Designing a nanobody against the phosphocarrier protein HPr

The surface this nanobody covered on HPr, a phosphocarrier protein from Fibrobacterota, centred on a short helix with exposed leucine and methionine side chains. A strand edge and a histidine-bearing loop flanked it. All structures and outcomes here came from computation, so the rankings reflect predicted interfaces and not measured affinities.

Target sequence: MITKIFTVSNKLGIHARPAGMIVDITGQAKSDVSIVFEGSKANAKSILNVMMLAIPAGSEVKFEIDGDDEELVVQQLEKLFDDHFNEEPC

Starting nanobody: EVQLVESGGGLVQPGGSLTLSCAASGSDFIFELMAWYRQAPGKKRELVAGISSDGETVYMDSVKGRFTISRDNAKNSVYLQMNSLRAEDTAVYYCAAMLPTDVNLWYWGQGTLVTVSS

Predicted complex (target, then binder):
Amino acid sequence: MITKIFTVSNKLGIHARPAGMIVDITGQAKSDVSIVFEGSKANAKSILNVMMLAIPAGSEVKFEIDGDDEELVVQQLEKLFDDHFNEEPC
Amino acid sequence: EVQLVESGGGLVQPGGSLTLSCAASGSDFIFELMAWYRQAPGKKRELVAGISSDGETVYMDSVKGRFTISRDNAKNSVYLQMNSLRAEDTAVYYCAAMLPTDVNLWYWGQGTLVTVSS
Repeated sequence: MITKIFTVSNKLGIHARPAGMIVDITGQAKSDVSIVFEGSKANAKSILNVMMLAIPAGSEVKFEIDGDDEELVVQQLEKLFDDHFNEEPC
Repeated sequence: EVQLVESGGGLVQPGGSLTLSCAASGSDFIFELMAWYRQAPGKKRELVAGISSDGETVYMDSVKGRFTISRDNAKNSVYLQMNSLRAEDTAVYYCAAMLPTDVNLWYWGQGTLVTVSS
């Protein structure tokens, strides 16, 4: 299992478009993927679950990735967050 | 101005039931997402249940089978039916909602206290 913390650095936070980009990665993963924000933990393979976390810009979020492809999944998520979801950065 | 007003909180015995209601005002649009959060003393606020405008639901694991979220789009209202209440359900419950046109802007209510105690 890999645990990785990312910062939400795009100005608009985790709205429908970034949530969909996350699920595009996690939906193809063989690993179990959880996203944790403050007191809430959700299945990161479900766009509804990701959106319900109400994650604003500037937040730290934690991913817990457990499976055979966990290294690939974390690398893909890292690039996505580092690129600010291809949106205007904070 | 969007306002969310929760009601239905109170004191209830373990095993009892409560229905929370949240009425939204100040928007002509249907909320894309509506949710209930709770915060117990000394703990972080946590998602309890959420519901989309087309009725898809999510629940935290500890409330599945005991709590039911529902909404009435005509009234811009969301409800939480809480059954088989336990002491660990004691918290302030907050209504939250998101409009489809307000990118990642969640509106929050002031909260309603639920106390589960003998």

Numbering runs sequentially along each chain, without an antibody scheme. Target residues are marked "HPr", and all others belong to the nanobody. At the start, L33, L47, V58 and W106 gathered around HPr M52, while Y37 hydrogen-bonded to its backbone. Framework residues K44, E46 and L47 lay along HPr E38, G39 and S40, and N104 in CDR3 reached HPr I14, H15 and I55. Each round modified the best design so far, called the reference, and was compared with it.

Round 1. M98→V/T101→I changed two CDR3 residues: M98 grazed HPr M51, and T101 had no stable contact. The variant ranked far lower and was dropped. No reliable binding pose emerged, and the sparse original contacts did not explain why.

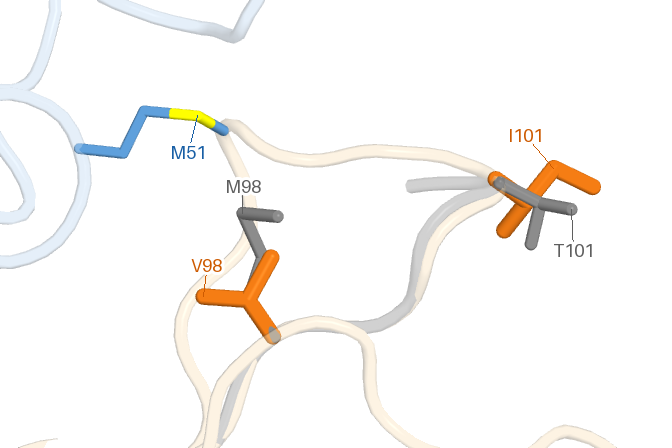
M98→V/T101→I laid onto the earlier pose near HPr M51, with old side chains gray, new ones orange and target residues blue. In every panel, a dashed line is a polar contact in that particular model; the text goes by what most predictions agree on, which may be fewer bonds.

Round 2. W106→M replaced the CDR3 tryptophan that rested against HPr M52 and A54. Predicted binding was greatly reduced, so W106 stayed. The complex could not be modelled confidently, suggesting that a thin, flexible methionine could not stand in for the broad ring on this nonpolar patch.

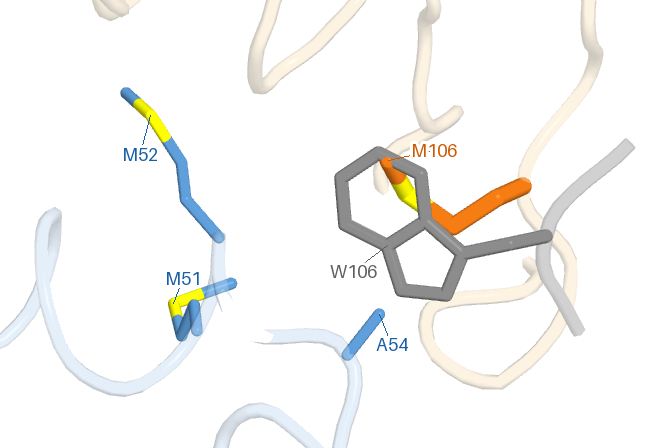
W106→M beside HPr M51, M52 and A54.

Round 3. S52→A removed a CDR2 hydroxyl at the fringe of HPr L48 and M52. Predicted binding was essentially unchanged, and the reference kept serine. Alanine made the same light contacts, so the hydroxyl probably contributed little.

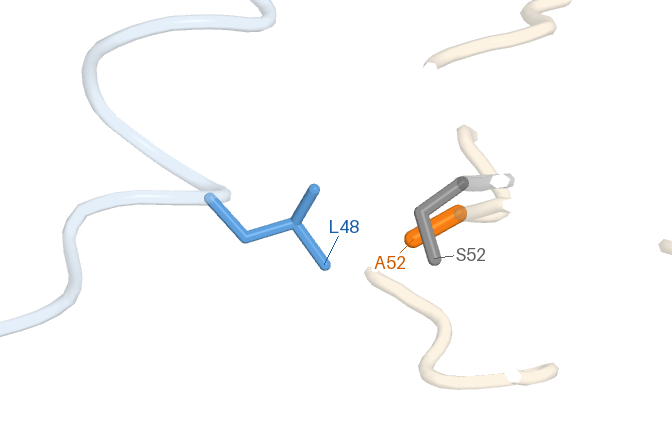
S52→A next to HPr L48.

Round 4. M98→L altered the CDR3 methionine that brushed HPr M51. It came out ahead in the prediction and became the reference. Leucine touched HPr M51 just as lightly, so the gain was not an obvious matter of added contact. Its less flexible side chain may have steadied the base of the loop.

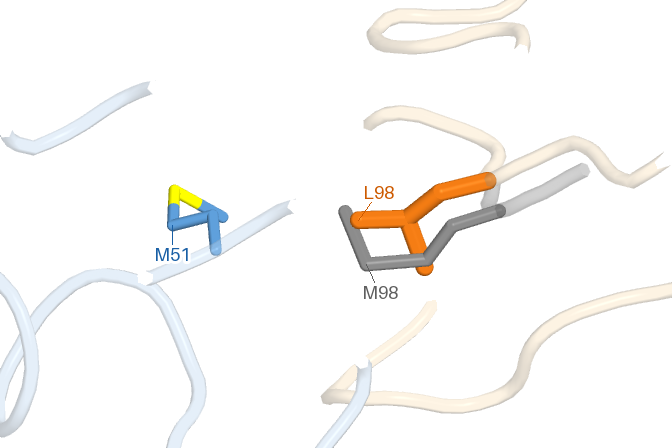
M98→L next to HPr M51.

Round 5. D54→G/V103→T paired a CDR2 aspartate lacking stable contact with a CDR3 valine that lay against HPr L12 and H15. The predicted effect was positive, and both substitutions were carried forward. G54 stayed clear of the target and T103 only skimmed HPr L12, but Y37 gained a hydrogen bond to the HPr L53 backbone, and D102 gained packing and a hydrogen bond with HPr H15. The loops may have settled differently, though neither substitution could be credited alone.

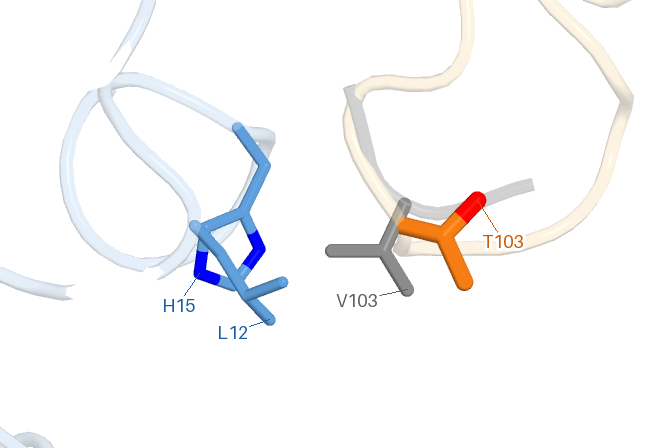
V103→T with HPr L12 and H15.

Round 6. M34→I/N104→Y changed a CDR1 residue in marginal contact with HPr M52, along with the asparagine that by then bonded to the backbones of HPr L12 and I55 and leaned on HPr H15. The pair fell far behind in the prediction and was discarded. No dependable pose was found. Tyrosine may have been too large for the space where the small amide bridged two loops, although I34 could also have contributed.

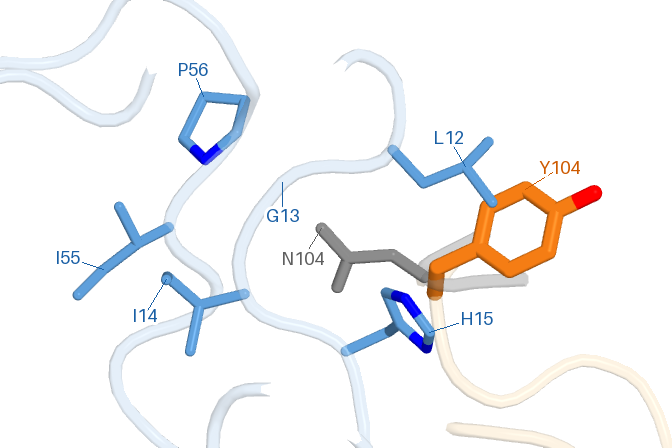
N104→Y among HPr L12, G13, I14, H15, I55 and P56.

Round 7. L98→M/N104→K restored methionine at the edge of HPr M51 and replaced the amide bridging HPr L12 and I55. This ranked much lower, leaving the reference as it was. The nanobody's placement became uncertain. Lysine is longer than asparagine and its side chain cannot accept a hydrogen bond, which plausibly added to the cost of giving up L98.

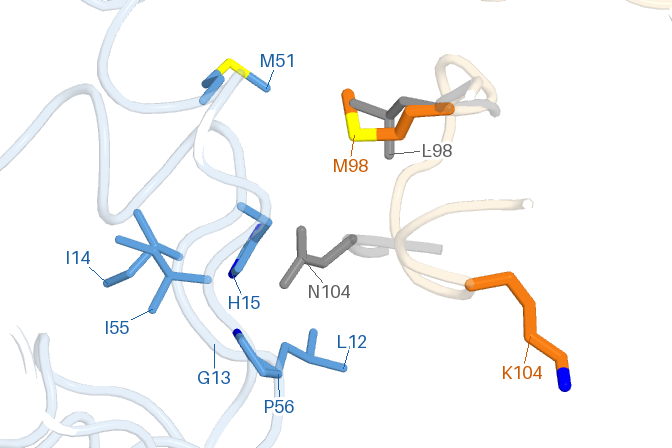
L98→M/N104→K laid onto the earlier pose, with HPr L12 to H15, M51, I55 and P56.

Round 8. S52→T/V58→Y enlarged two CDR2 residues: S52 lightly touched HPr L48 and M52, while V58 sat against HPr L48, N49 and M52. The predicted effect was strongly negative, and neither was kept. With no trustworthy pose to inspect, crowding against the helix was only a likely explanation.

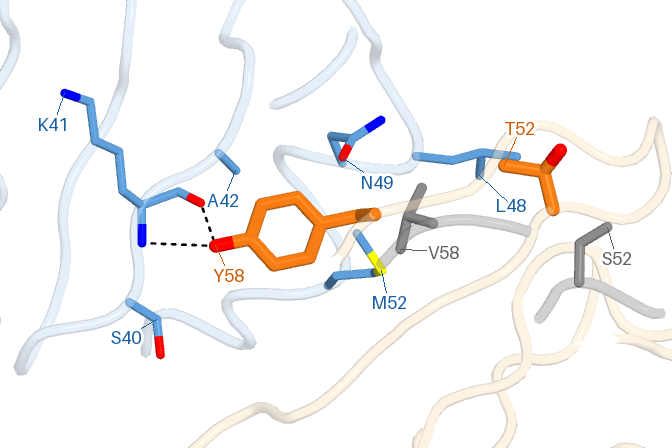
S52→T/V58→Y with HPr S40, K41, A42, L48, N49 and M52.

Round 9. E56→D/D102→G shortened the CDR2 glutamate lying on HPr L48 and removed the CDR3 aspartate that bonded to HPr H15 and the HPr A16 backbone. The variant ranked about level and was not adopted. D56 only grazed HPr L48, and G102 only grazed HPr H15, which suggested that the original contacts were dispensable.

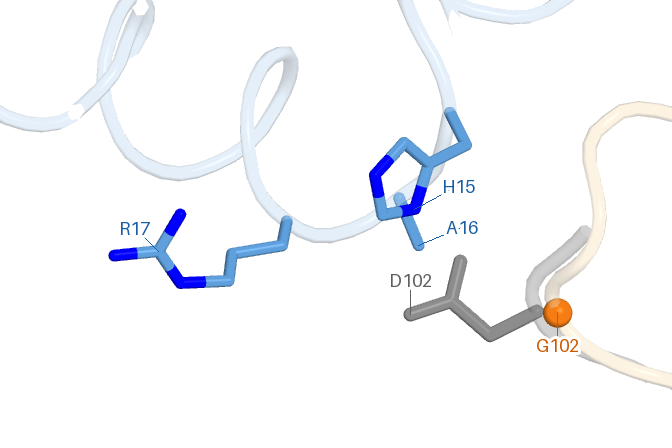
D102→G near HPr H15, A16 and R17.

Round 10. S52→T, this time alone, added a methyl group to the serine bordering HPr L48 and M52. Predicted binding was sharply reduced, and serine remained. Threonine pressed against HPr L48, while D102 lost its contacts with HPr H15 and A16. Since round 9 had tolerated the removal of D102, those losses probably signalled a wider shift caused by extra bulk at the helix. This substitution could have accounted for round 8 by itself.

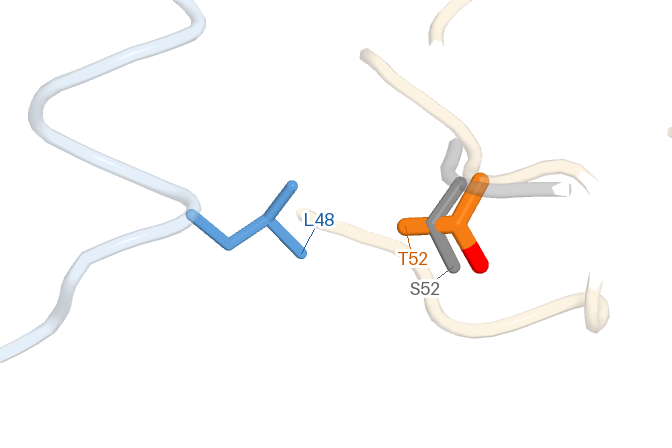
S52→T beside HPr L48.

Round 11. S52→L put a larger, nonpolar residue at the same spot by HPr L48 and M52. It came out far behind in the prediction and was set aside. No convincing complex was obtained. With alanine tolerated but threonine and leucine disfavored, size appeared to matter more than polarity here.

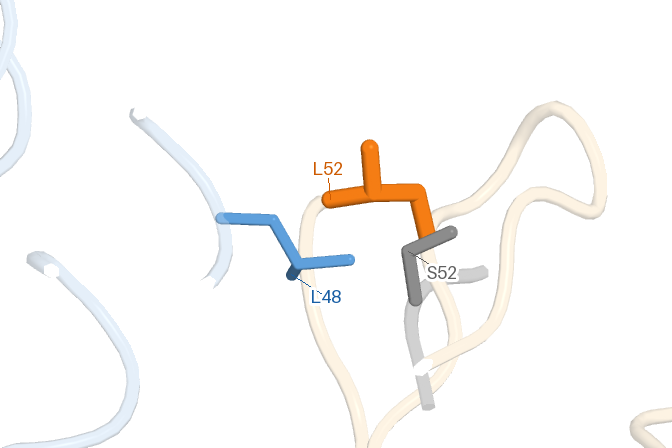
S52→L beside HPr L48.

Round 12. A35→G/N104→H trimmed a CDR1 alanine that brushed HPr M52 and exchanged the asparagine bonded to HPr L12 and I55. The predicted effect was neutral, so the reference stood. G35 still brushed HPr M52, and H104 lay against HPr L12 and H15 without the backbone bonds. Y37 traded its bond to HPr L53 for packing against HPr M52, D102 lost its hold on HPr H15, and T103 gained packing and a backbone bond at HPr A16. The new contacts may have offset the lost ones.

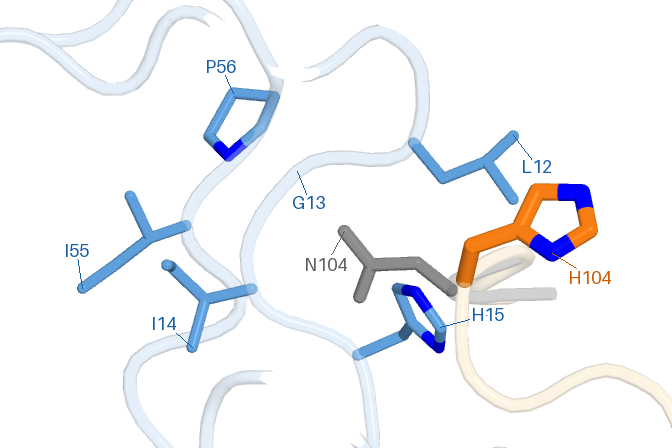
N104→H among HPr L12 to H15, I55 and P56.

Round 13. L98→M/N104→G returned methionine to the position skimming HPr M51 and deleted the side chain linking HPr L12, H15 and I55. The design ranked far lower and was rejected. M98 packed more closely against HPr M51, but G104 scarcely reached HPr H15, and Y37 lost its bond to HPr L53. Emptying position 104 probably hurt, though its effect could not be separated from the reversal at 98.

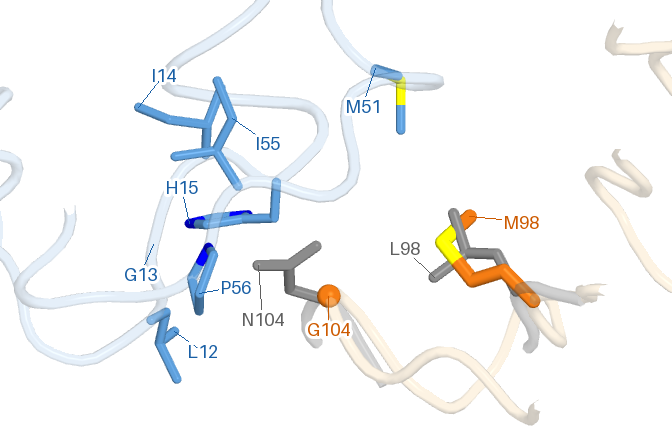
L98→M/N104→G with HPr L12 to H15, M51, I55 and P56.

Round 14. L33→W/D102→N changed the CDR1 leucine covering HPr M51 and M52 and neutralized the aspartate bonded to HPr H15 and A16. Predicted binding dropped steeply, and the pair was abandoned. The pose was unresolved. Because position 102 had accepted glycine in round 9, an oversized tryptophan against the helix was the likelier cause.

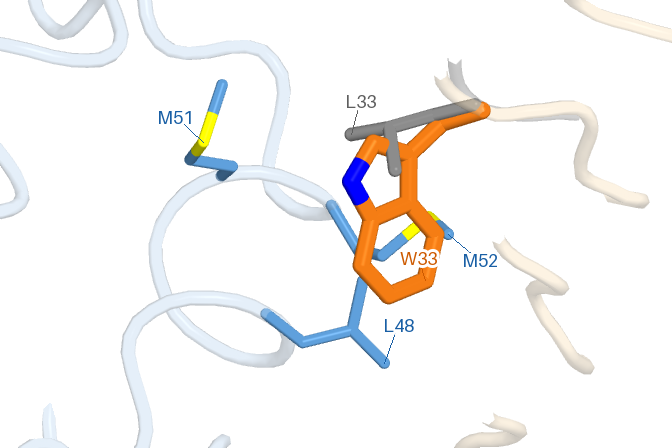
L33→W laid onto the earlier pose, with HPr L48, M51 and M52.

Round 15. E32→K/L105→N reversed a CDR1 charge at the margin of HPr M51 and made polar a CDR3 position with no lasting target contact. The variant ranked higher and became the reference. K32 still only grazed HPr M51, and N105 stayed off the target. T103 now nestled against HPr L12 and H15, while D102 lost its contacts with HPr H15 and A16. A positive charge might suit this acidic target, or CDR3 might have shifted favorably, but the contacts did not settle the question.

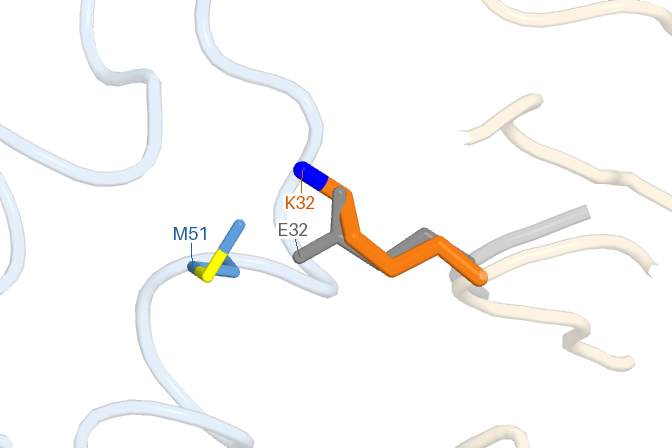
E32→K near HPr M51.

Round 16. K32→E/T103→V restored two starting residues, replacing the lysine that skirted HPr M51 and the threonine resting on HPr L12 and H15. The predicted effect was large and negative, so K32 and T103 stayed. E32 had no persistent contact, and V103 touched the same residues as threonine. The charge at 32, the hydroxyl at 103 or both seemed to matter in ways the contacts did not reveal.

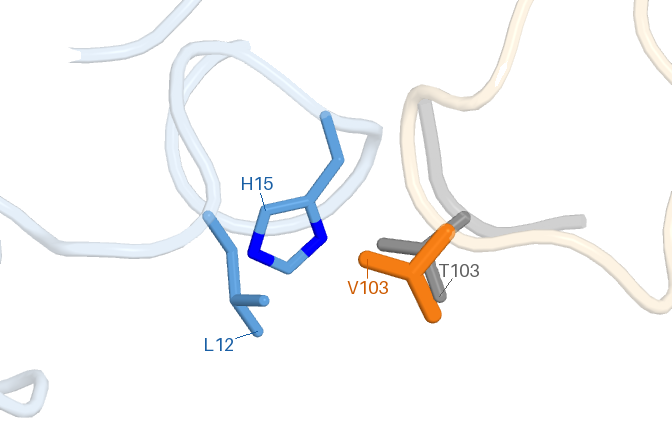
T103→V with HPr L12 and H15.

Round 17. K32→F/G50→N replaced the lysine near HPr M51 and a CDR2 glycine that just reached HPr M52. The variant finished far behind in the prediction and was not retained. It could not be placed reliably. A side chain at 50 may have taken space needed by HPr M52, although losing the lysine was another possible cause.

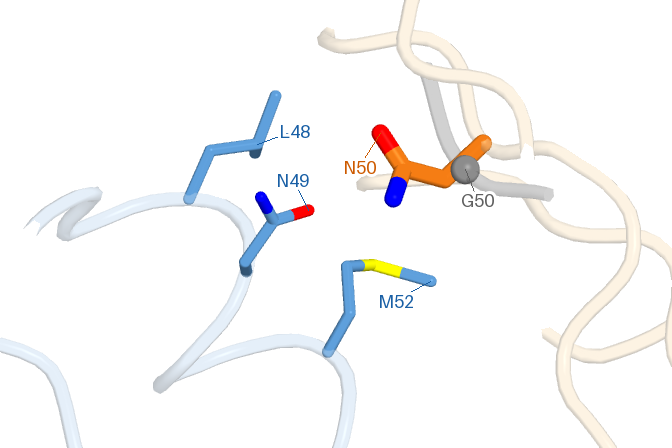
G50→N facing HPr L48, N49 and M52.

Round 18. E56→D/N104→D shortened the glutamate on HPr L48 and turned the amide bonded to HPr L12 and I55 into a carboxylate. Predicted binding was much reduced, and the reference was kept. No credible pose emerged. As E56→D had been tolerated within round 9, suspicion fell on D104, whose charged side chain cannot donate hydrogen bonds to backbone carbonyls.

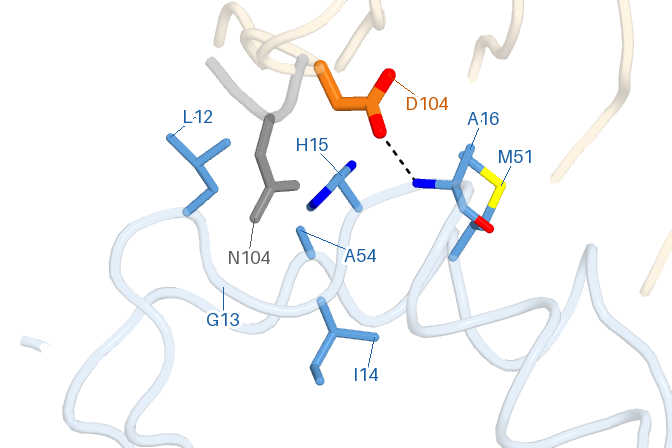
N104→D among HPr L12 to A16, M51 and A54.

The best design overall was the one from round 15, carrying E32→K/D54→G/M98→L/V103→T/L105→N. It ranked far higher than the start, and its interface was predicted with confidence.

Final nanobody: EVQLVESGGGLVQPGGSLTLSCAASGSDFIFKLMAWYRQAPGKKRELVAGISSGGETVYMDSVKGRFTISRDNAKNSVYLQMNSLRAEDTAVYYCAALLPTDTNNWYWGQGTLVTVSS

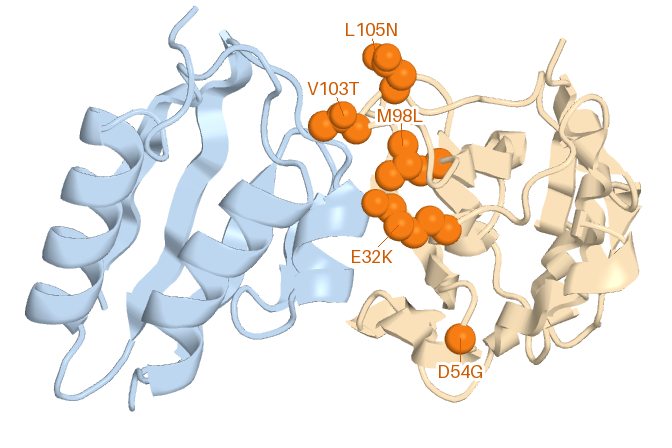
The final complex, with HPr pale blue, the nanobody pale orange and side chains that differ from the start as orange spheres.

For this target, the predictions favored a close nonpolar fit around the helix: L33 on HPr M51 and M52, L47 on HPr M52, V58 on HPr L48 and N49, and the large aromatic W106 on HPr M52 and A54. Nanobody position 52 needed to stay as small as serine or alanine. Added bulk at 33 or 50 also looked risky, although it was tested only in pairs.

Around that core, the favored design hydrogen-bonded through Y37 to the backbones of HPr M52 and L53, through the L47 backbone to HPr S40, and through N104 to the backbones of HPr L12 and I55. A neutral, moderately sized polar residue appeared to suit position 104. Histidine held level in one pair, whereas pairs containing tyrosine, lysine, glycine or aspartate ranked far lower.

The predicted gains came at the rim, from leucine at 98 and the pairs G54/T103 and K32/N105, while the contacts of D102 appeared expendable. The predictions therefore favored adjusting charge and loop residues at the edges while keeping W106 and N104 and avoiding extra bulk against the helix.